The starting design is a nanobody, a single antibody domain, modelled against a zinc-ribbon domain-containing protein from Pseudoflavonifractor. Every structure and outcome here is a computed prediction, and none rests on a binding measurement.

Target sequence: MKTTDPKLAEEWDYEKNGTVLPTEVSRNSAKSVWWKGKCGHSWKDKISHRAVESAGCIYCESEFRYAIPKLLVMYYAGSKGLKAEVGDMKAIGVPLDAYVPGVKLAFAFPFKGTKREKDELTVAKYLCEKRGITYEVVSQKAPEDLCEAIKRGFAKVHVFIGSDSASDLTVVRNRFAPMRVNSGNEK

Starting nanobody: QVQLVESGGGLVQPGGSLRLSCVASGFTLSQYDMNWFRQAPGKEREFVAGVDSFFGRTYYADSVKGRFTVSRDDAKNTVYLQMNSLKPEDTGVYYCKRDDLFFPRSLWGQGTQVTVSS

This is the structural model for those sequences.
């Protein structure tokens, strides 16, 4: 594995893996080993899942699905003196992923692609339209594309975010990094 | 355990003052947007005041502007609501809320009763 995937081998947790070495395993191995990412998380995952399927840190992926999009809306709204609300909201009688009441801008960040999820988006869109709320659906994207999609949502309500998306991600990730937990402390 | 605990409510005469506290356990409060809500009997919870995590900006409902001040003490992991010039319409249960970064997790305190009457 180390020869075929040298950058991935840098995330090998030598302490937790003990005598199991990245030089002694195939990238196709179904063996689960410990990884320590540059993100600071430690987790156990199959070598093939990491190497062949290019799987990342399970905690960072969870953060990216749930927390990072919400933090970006909070950051962008706050940078313009606007209050953002995330999670349990009453603007349309169902939860919105994020809402900026001062400009009536709402976001959804779907990631499942299921029929149920699509139906929920359709209902939320209808309810937002009836209330004059701009409803932005931002599909799962690469990190900088996520930033740009959120900025386009703000632009629709005449709020222009001119910041650099890579810098924005750094700010948001740095805010979130101290909140992280190791796999053994996950609730 | 992750939780929020409000305190400082009570009975006060119109024109009086109260200071509410919300102590956070199990997480660092300054990393989240923190909000105060209130609920009068038979009414929905309404936003009162909040402080954002990125910029430290404070936000107030129009009904409380100039009378209420939200603040945060990072060393005590506590958010405060200073309520001055209290009116009978400020009566209700006051709740502290952490913004829900990890859907579907919403974190509310148990609430503290504020009663303003003569």
């Amino acid at each position: 594995m180390k020869t075929t995937d040298p950058k991935l081998a840098e995330e090998w947790d030598y302490e937790k893996n003990g005598t199991v070495l990245p030089t002694e395993v195939s990238r196709n191995s179904a063996k689960s080993v410990w990884w320590k990412g540059k993100c600071g998380h430690s987790w156990k995952d199959k070598i093939s899942h990491r190497a062949v399927e290019s799987a990342g840190c399970i905690y960072c992926e969870s953060e990216f699905r749930y927390a990072i999009p919400k933090l970006l809306v909070m950051y962008y709204a706050g940078s313009k003196g606007l209050k953002a609300e995330v999670g349990d909201m009453k603007a349309i009688g169902v939860p919105l992923d994020a809402y900026v009441p001062g400009v009536k801008l709402a976001f959804a960040f779907p990631f499942k692609g299921t029929k149920r999820e699509k139906d929920e988006l359709t209902v939320a869109k209808y309810l937002c339209e009836k209330r004059g709320i701009t409803y932005e659906v931002v599909s799962q994207k690469a990190p900088e594309d996520l930033c740009e999609a959120i900025k386009r949502g703000f632009a629709k309500v005449h709020v222009f975010i001119g910041s650099d998306s890579a810098s924005d991600l750094t700010v948001v990730r740095n805010r979130f990094a101290p909140m992280r937990v190791n796999s053994g402390n996950e609730k | 355990q992750v939780q929020l605990v409000e305190s400082g409510g009570g009975l006060v005469q119109p024109g009086g003052s109260l200071r509410l506290s919300c102590v956070a356990s199990g997480f660092t409060l300054s990393q989240y947007d923190m909000n105060w809500f209130r609920q009068a009997p038979g009414k929905e919870r309404e936003f009162v005041a909040g402080v954002d995590s990125f910029f430290g900006r404070t936000y107030y409902a129009d009904s409380v502007k100039g009378r209420f001040t939200v603040s945060r003490d990072d060393a005590k992991n506590t958010v405060y609501l200073q309520m001055n010039s209290l009116k009978p319409e400020d009566t209700g249960v006051y709740y502290c809320k952490r913004d829900d970064l990890f859907f579907p997790r919403s974190l509310w305190g148990q609430g503290t009763q504020v009663t303003v009457s003569s």

Residues are numbered sequentially along each chain, not by an antibody scheme. The nanobody sits on a largely helical surface. Its CDR2 loop lays Phe54 and Phe55 against the target's Tyr75, while CDR3 reaches toward the target's Ala67 and Lys70, and CDR1 meets the target's Met179. All changes are made in the binder.

## Variant 1

Problem: Binder Phe55, in CDR2, rests on target Tyr75, Gly78 and Ser79. What does Phe55Asn do?

Solution: It is predicted to be severely damaging, and no reliable pose emerges. A small amide probably cannot cover this patch as the ring does.

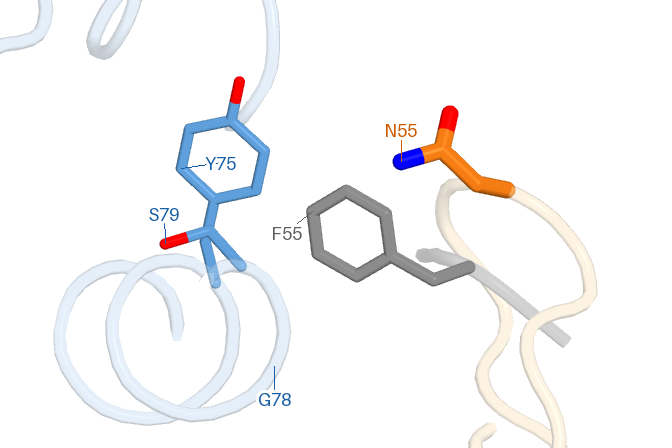
Phe55Asn near target Tyr75, Gly78 and Ser79, with the old side chain gray, the new one orange and target residues blue. Dashes in these pictures mark polar contacts in a single prediction; the description keeps to bonds found in a majority of the models.

## Variant 2

Problem: Binder Phe102, in CDR3, touches target Glu63, Tyr66, Ala67 and Phe176. How does Phe102Val fare?

Solution: The calculation disfavors it. Valine reaches only Glu63 and Tyr66, and binder Asp100 loses its backbone hydrogen bond to target Lys70. In this setting, the shorter side chain seems to support the loop less well.

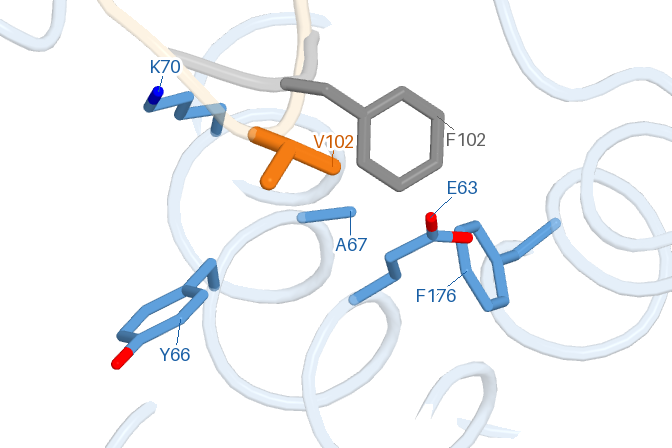
Phe102Val with target Glu63, Tyr66, Ala67 and Phe176.

## Variant 3

Problem: What follows from Phe55Leu, which replaces the ring lying on target Tyr75, Gly78 and Ser79 with a branched hydrocarbon?

Solution: This is predicted to be highly deleterious, leaving the binder's placement uncertain. Hydrophobicity alone is apparently insufficient here.

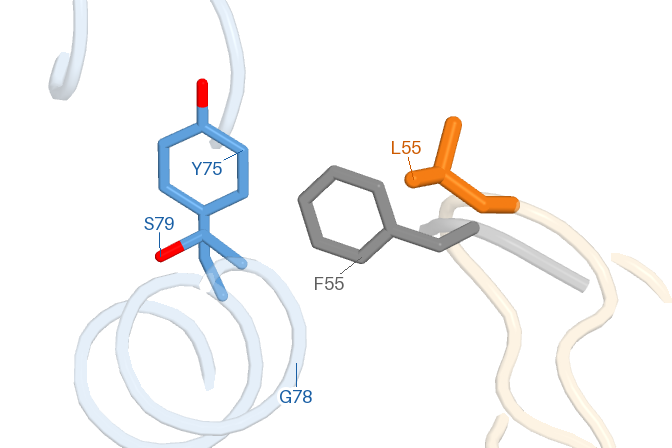
Phe55Leu overlaid on the earlier pose, by target Tyr75, Gly78 and Ser79.

## Variant 4

Problem: What is the effect of Phe55Pro at that same Tyr75 contact?

Solution: The calculation strongly disfavors it and finds no convincing pose. Proline constrains the backbone and, like asparagine and leucine, lacks the flat aromatic face this spot seems to need.

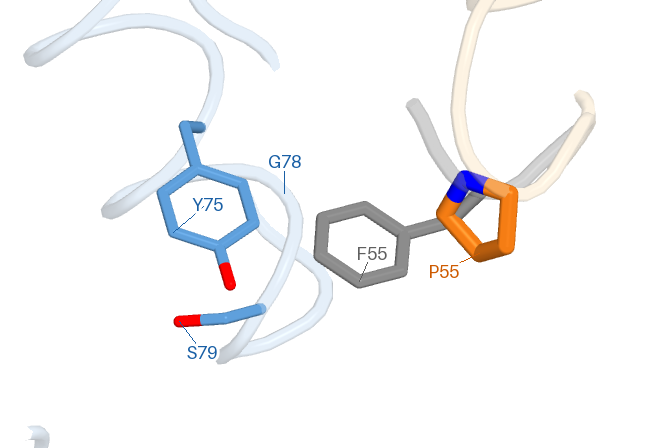
Phe55Pro overlaid on the earlier pose, by target Tyr75, Gly78 and Ser79.

## Variant 5

Problem: Binder Asp100, in CDR3, hydrogen-bonds through its backbone to target Lys70. What does Asp100Tyr do?

Solution: It is predicted to destabilize the complex greatly, with no dependable pose. The original bond uses the backbone, so the cause may be a shift in loop shape.

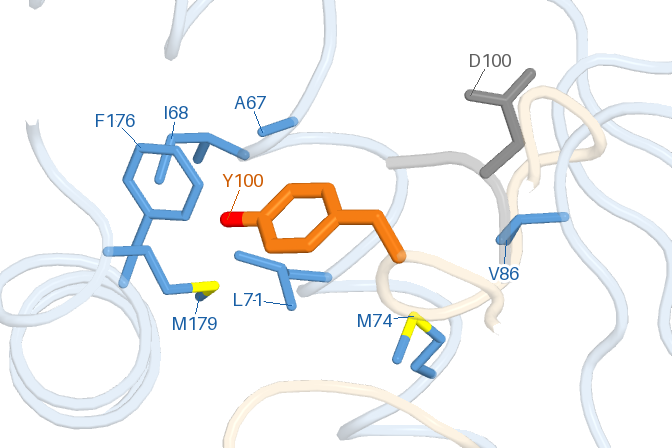
Asp100Tyr overlaid on the earlier pose, with target Ala67, Leu71 and Met74.

## Variant 6

Problem: Binder Leu101, in CDR3, lies against target Ala67, Leu71 and Met179. How does Leu101Met compare?

Solution: The change is predicted to be very damaging, and the docking becomes uncertain. Both residues are hydrophobic, so leucine's compact, branched shape may be what matters.

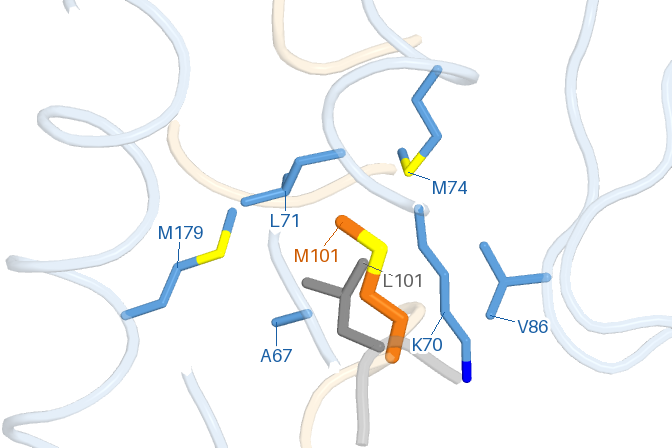
Leu101Met among target Ala67, Leu71 and Met179.

## Variant 7

Problem: Binder Ser53 makes a backbone hydrogen bond to target Arg175, and Phe54 nestles among target Leu71, Met74, Tyr75, Val171, Val172 and Arg175. Binder Asp100 bonds to target Lys70, while Ser106 has no lasting contact. What happens with Ser53Arg, Phe54Ile, Asp100His and Ser106Met together?

Solution: The set is strongly disfavored by the calculation and yields no trustworthy pose. An underfilled pocket or repulsion between arginines could contribute, but no single change can be blamed.

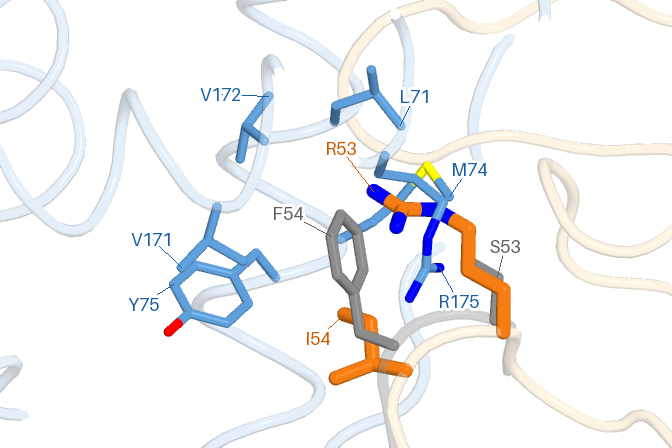
Phe54Ile and Ser53Arg overlaid on the earlier pose, with target Leu71, Tyr75 and Arg175.

## Variant 8

Problem: Binder Asp52 grazes target Gly78, and Arg57 bonds to that glycine's backbone and touches target Gly81. Binder Phe55 covers target Tyr75, and Phe102 meets target Tyr66 and Phe176. What do Asp52Thr, Phe55Met, Arg57Gln and Phe102Trp do together?

Solution: They are predicted to be highly deleterious, and the binder cannot be placed reliably. Losing Phe55 may be enough, though the four effects are inseparable.

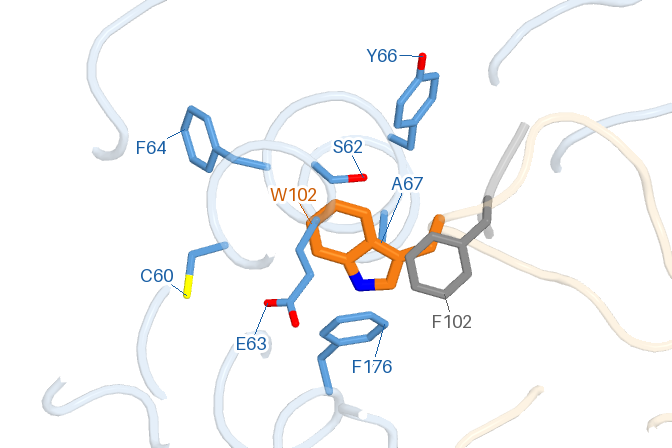
Phe102Trp overlaid on the earlier pose, with target Glu63, Tyr66 and Phe176.

## Variant 9

Problem: Binder Phe54 occupies the pocket between target Leu71, Met74, Tyr75, Val171, Val172 and Arg175. What does Phe54Leu do?

Solution: It is predicted to destabilize the complex severely, with no well-defined pose. Leucine probably cannot span the two helices as the ring does.

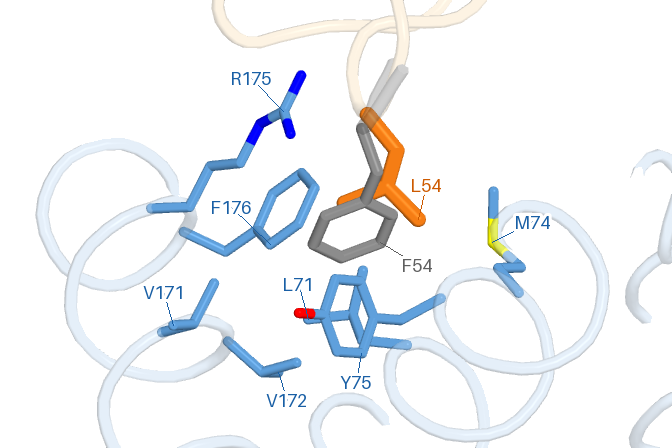
Phe54Leu among target Leu71, Tyr75, Val172 and Arg175.

## Variant 10

Problem: Binder Leu29, in CDR1, has no lasting contact, and Asp52 grazes target Gly78. Binder Ser53 bonds through its backbone to target Arg175, and Asp99 touches target Val86. What happens with Leu29Ser, Asp52Glu, Ser53Thr and Asp99Ser together?

Solution: The combination is predicted to be advantageous and becomes the best design so far. Thr53 keeps the backbone bond and adds another hydrogen bond and packing with Arg175. Ser29 and Glu52 make no stable contact, and Ser99 only brushes Val86. Binder Tyr59 gains contact with target Gly81, and the backbone bond to target Lys70 passes from Asp100 to Leu101. Thr53 is a plausible contributor, but it is never tested alone.

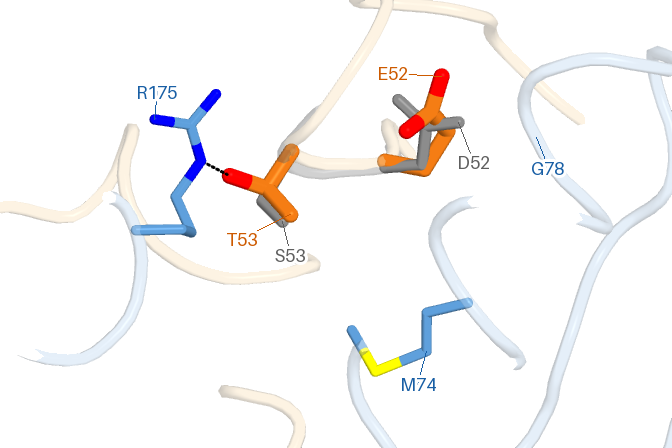
Ser53Thr and Asp52Glu with target Met74, Gly78 and Arg175.

## Variant 11

Problem: Binder Phe54 fills its pocket and Phe55 covers target Tyr75, while Arg57 and Tyr59 bond to the backbones of target Gly78 and Leu82, respectively. How do Phe54Val, Phe55Thr, Arg57Tyr and Tyr59Ile fare together?

Solution: The calculation strongly disfavors them, and no credible pose remains. Replacing both rings and both hydrogen-bonding side chains probably removes much of CDR2's hold.

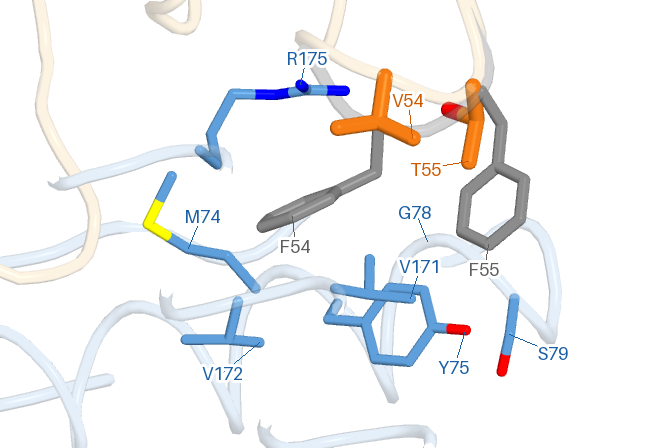
Phe54Val and Phe55Thr overlaid on the earlier pose, with target Met74, Tyr75 and Arg175.

## Variant 12

Problem: Binder Leu101 now touches target Leu71 and bonds through its backbone to target Lys70. What does Leu101Trp do?

Solution: It is predicted to be severely damaging. Tryptophan contacts target Ala67, Lys70, Leu71 and Phe176, but the hydrogen bond is gone. As with methionine, a shape unlike leucine's seems to fit poorly, even though it touches more of the target.

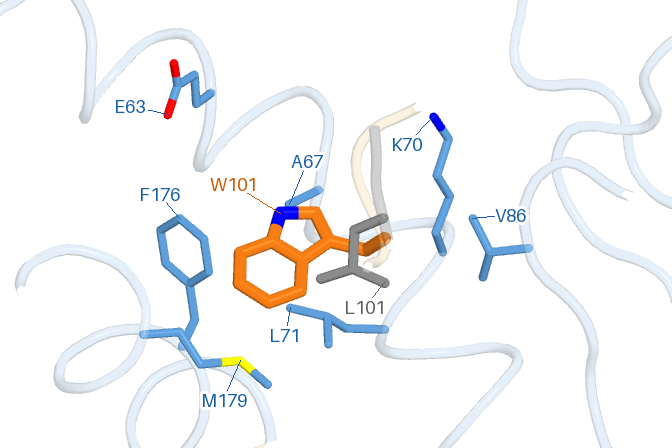
Leu101Trp with target Ala67, Lys70, Leu71 and Phe176.

## Variant 13

Problem: Binder Gln31, in CDR1, leans on target Arg175, and Phe54 fills its pocket. Binder Arg57 bonds to target Gly78, and Leu101 meets target Lys70 and Leu71. What follows from Gln31Trp, Phe54Ile, Arg57Leu and Leu101Phe?

Solution: Together they are predicted to be highly deleterious, leaving the pose unresolved. This fits the sensitivity of positions 54 and 101, without isolating any change.

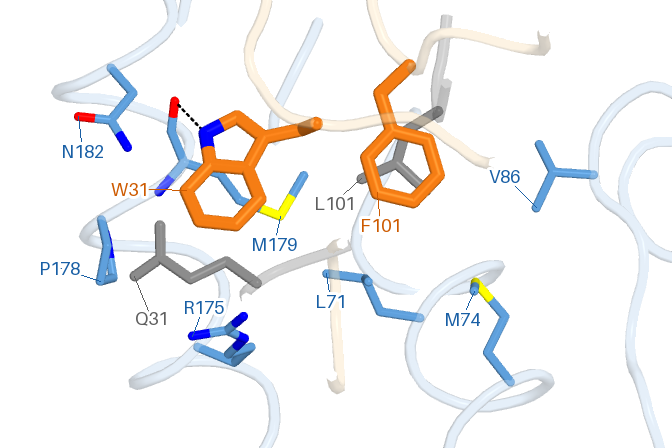
Leu101Phe and Gln31Trp with target Leu71, Arg175 and Met179.

## Variant 14

Problem: In the best design so far, binder Phe102 touches target Ala67 and Phe176. What does Phe102Val do in this setting?

Solution: It is favored by the calculation and is carried forward. Valine now rests on target Met179, a suitable nonpolar partner. The same change is disfavored in variant 2, so the four changes adopted since then may let CDR3 settle differently.

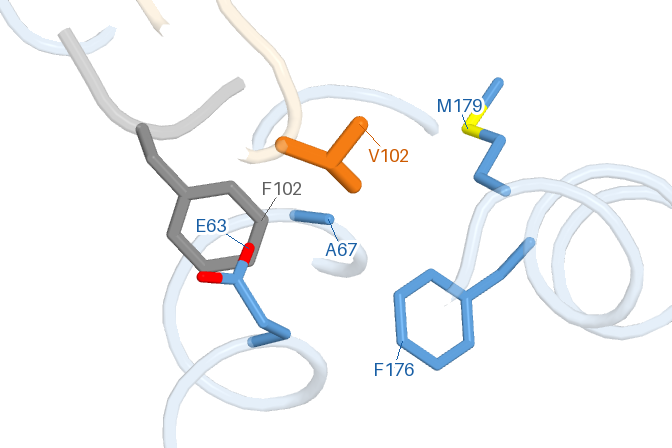
Phe102Val, with the old binder overlaid on the new pose, by target Ala67, Phe176 and Met179.

## Variant 15

Problem: Binder Asp100 now hydrogen-bonds to target Tyr66. How does Asp100Gly fare?

Solution: It is predicted to destabilize the complex. Glycine makes a backbone bond to target Lys70, but the Tyr66 bond disappears and binder Val102 leaves target Met179. Together with the tyrosine result, this suggests that aspartate helps position the loop.

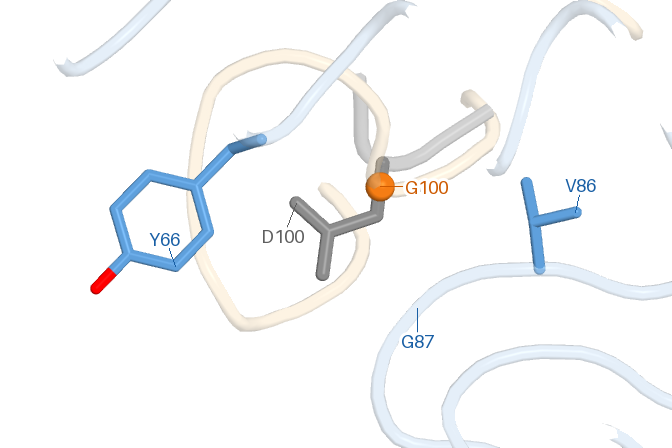
Asp100Gly with target Tyr66 and Val86.

## Variant 16

Problem: Binder Val102 sits on target Met179. What does Val102Ile do?

Solution: It is predicted to be neutral, so valine stays. Isoleucine keeps the Met179 contact and also reaches target Phe176, which apparently adds little.

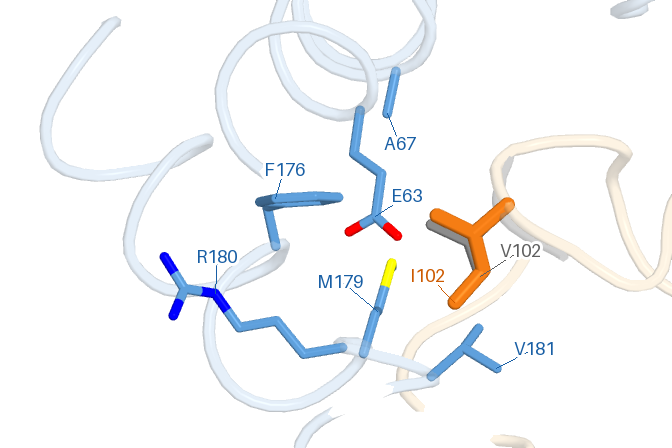
Val102Ile with target Phe176 and Met179.

## Variant 17

Problem: Binder Phe54 still occupies the pocket lined by target Leu71, Met74, Tyr75, Val171, Val172 and Arg175. What is the effect of Phe54Arg?

Solution: The calculation strongly disfavors it and settles on no clear pose. Arginine lacks the ring this pocket seems to need, and would bring positive charge into mostly nonpolar surroundings beside Arg175.

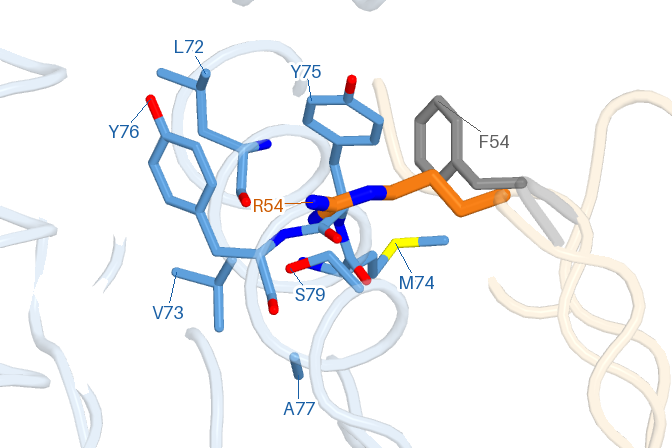
Phe54Arg overlaid on the earlier pose, with target Met74, Tyr75 and Ser79.

## The final design

The best design overall is variant 14, carrying Leu29Ser, Asp52Glu, Ser53Thr, Asp99Ser and Phe102Val. The calculation strongly favors it over the start and models its interface with confidence.

Final nanobody: QVQLVESGGGLVQPGGSLRLSCVASGFTSSQYDMNWFRQAPGKEREFVAGVETFFGRTYYADSVKGRFTVSRDDAKNTVYLQMNSLKPEDTGVYYCKRSDLVFPRSLWGQGTQVTVSS

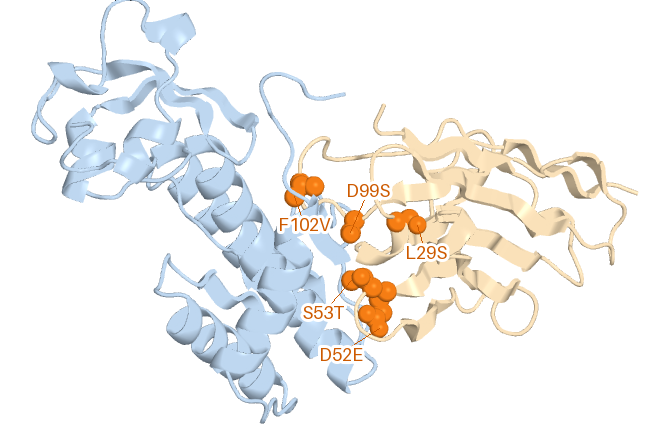
The final complex, with the target pale blue, the binder pale orange and the changed side chains as orange spheres.

## What this target wants

In CDR2, the predictions favor phenylalanine at binder position 54, between the target's helices, and at 55, over target Tyr75, Gly78 and Ser79. Beside them, Thr53 hydrogen-bonds to target Arg175, while Arg57 and Tyr59 bond to the target's backbone, although none of these three is tested alone.

In CDR3, they favor aspartate at 100, bonded to target Tyr66, and leucine at 101, against target Lys70, Leu71, Met74 and Met179. Position 102 suits valine or isoleucine once the other adopted changes are present. Binder Arg105 also forms a modelled salt bridge with target Glu63.

The predictions argue against non-aromatic replacements at 54 or 55, tyrosine or glycine at 100, and methionine or tryptophan at 101.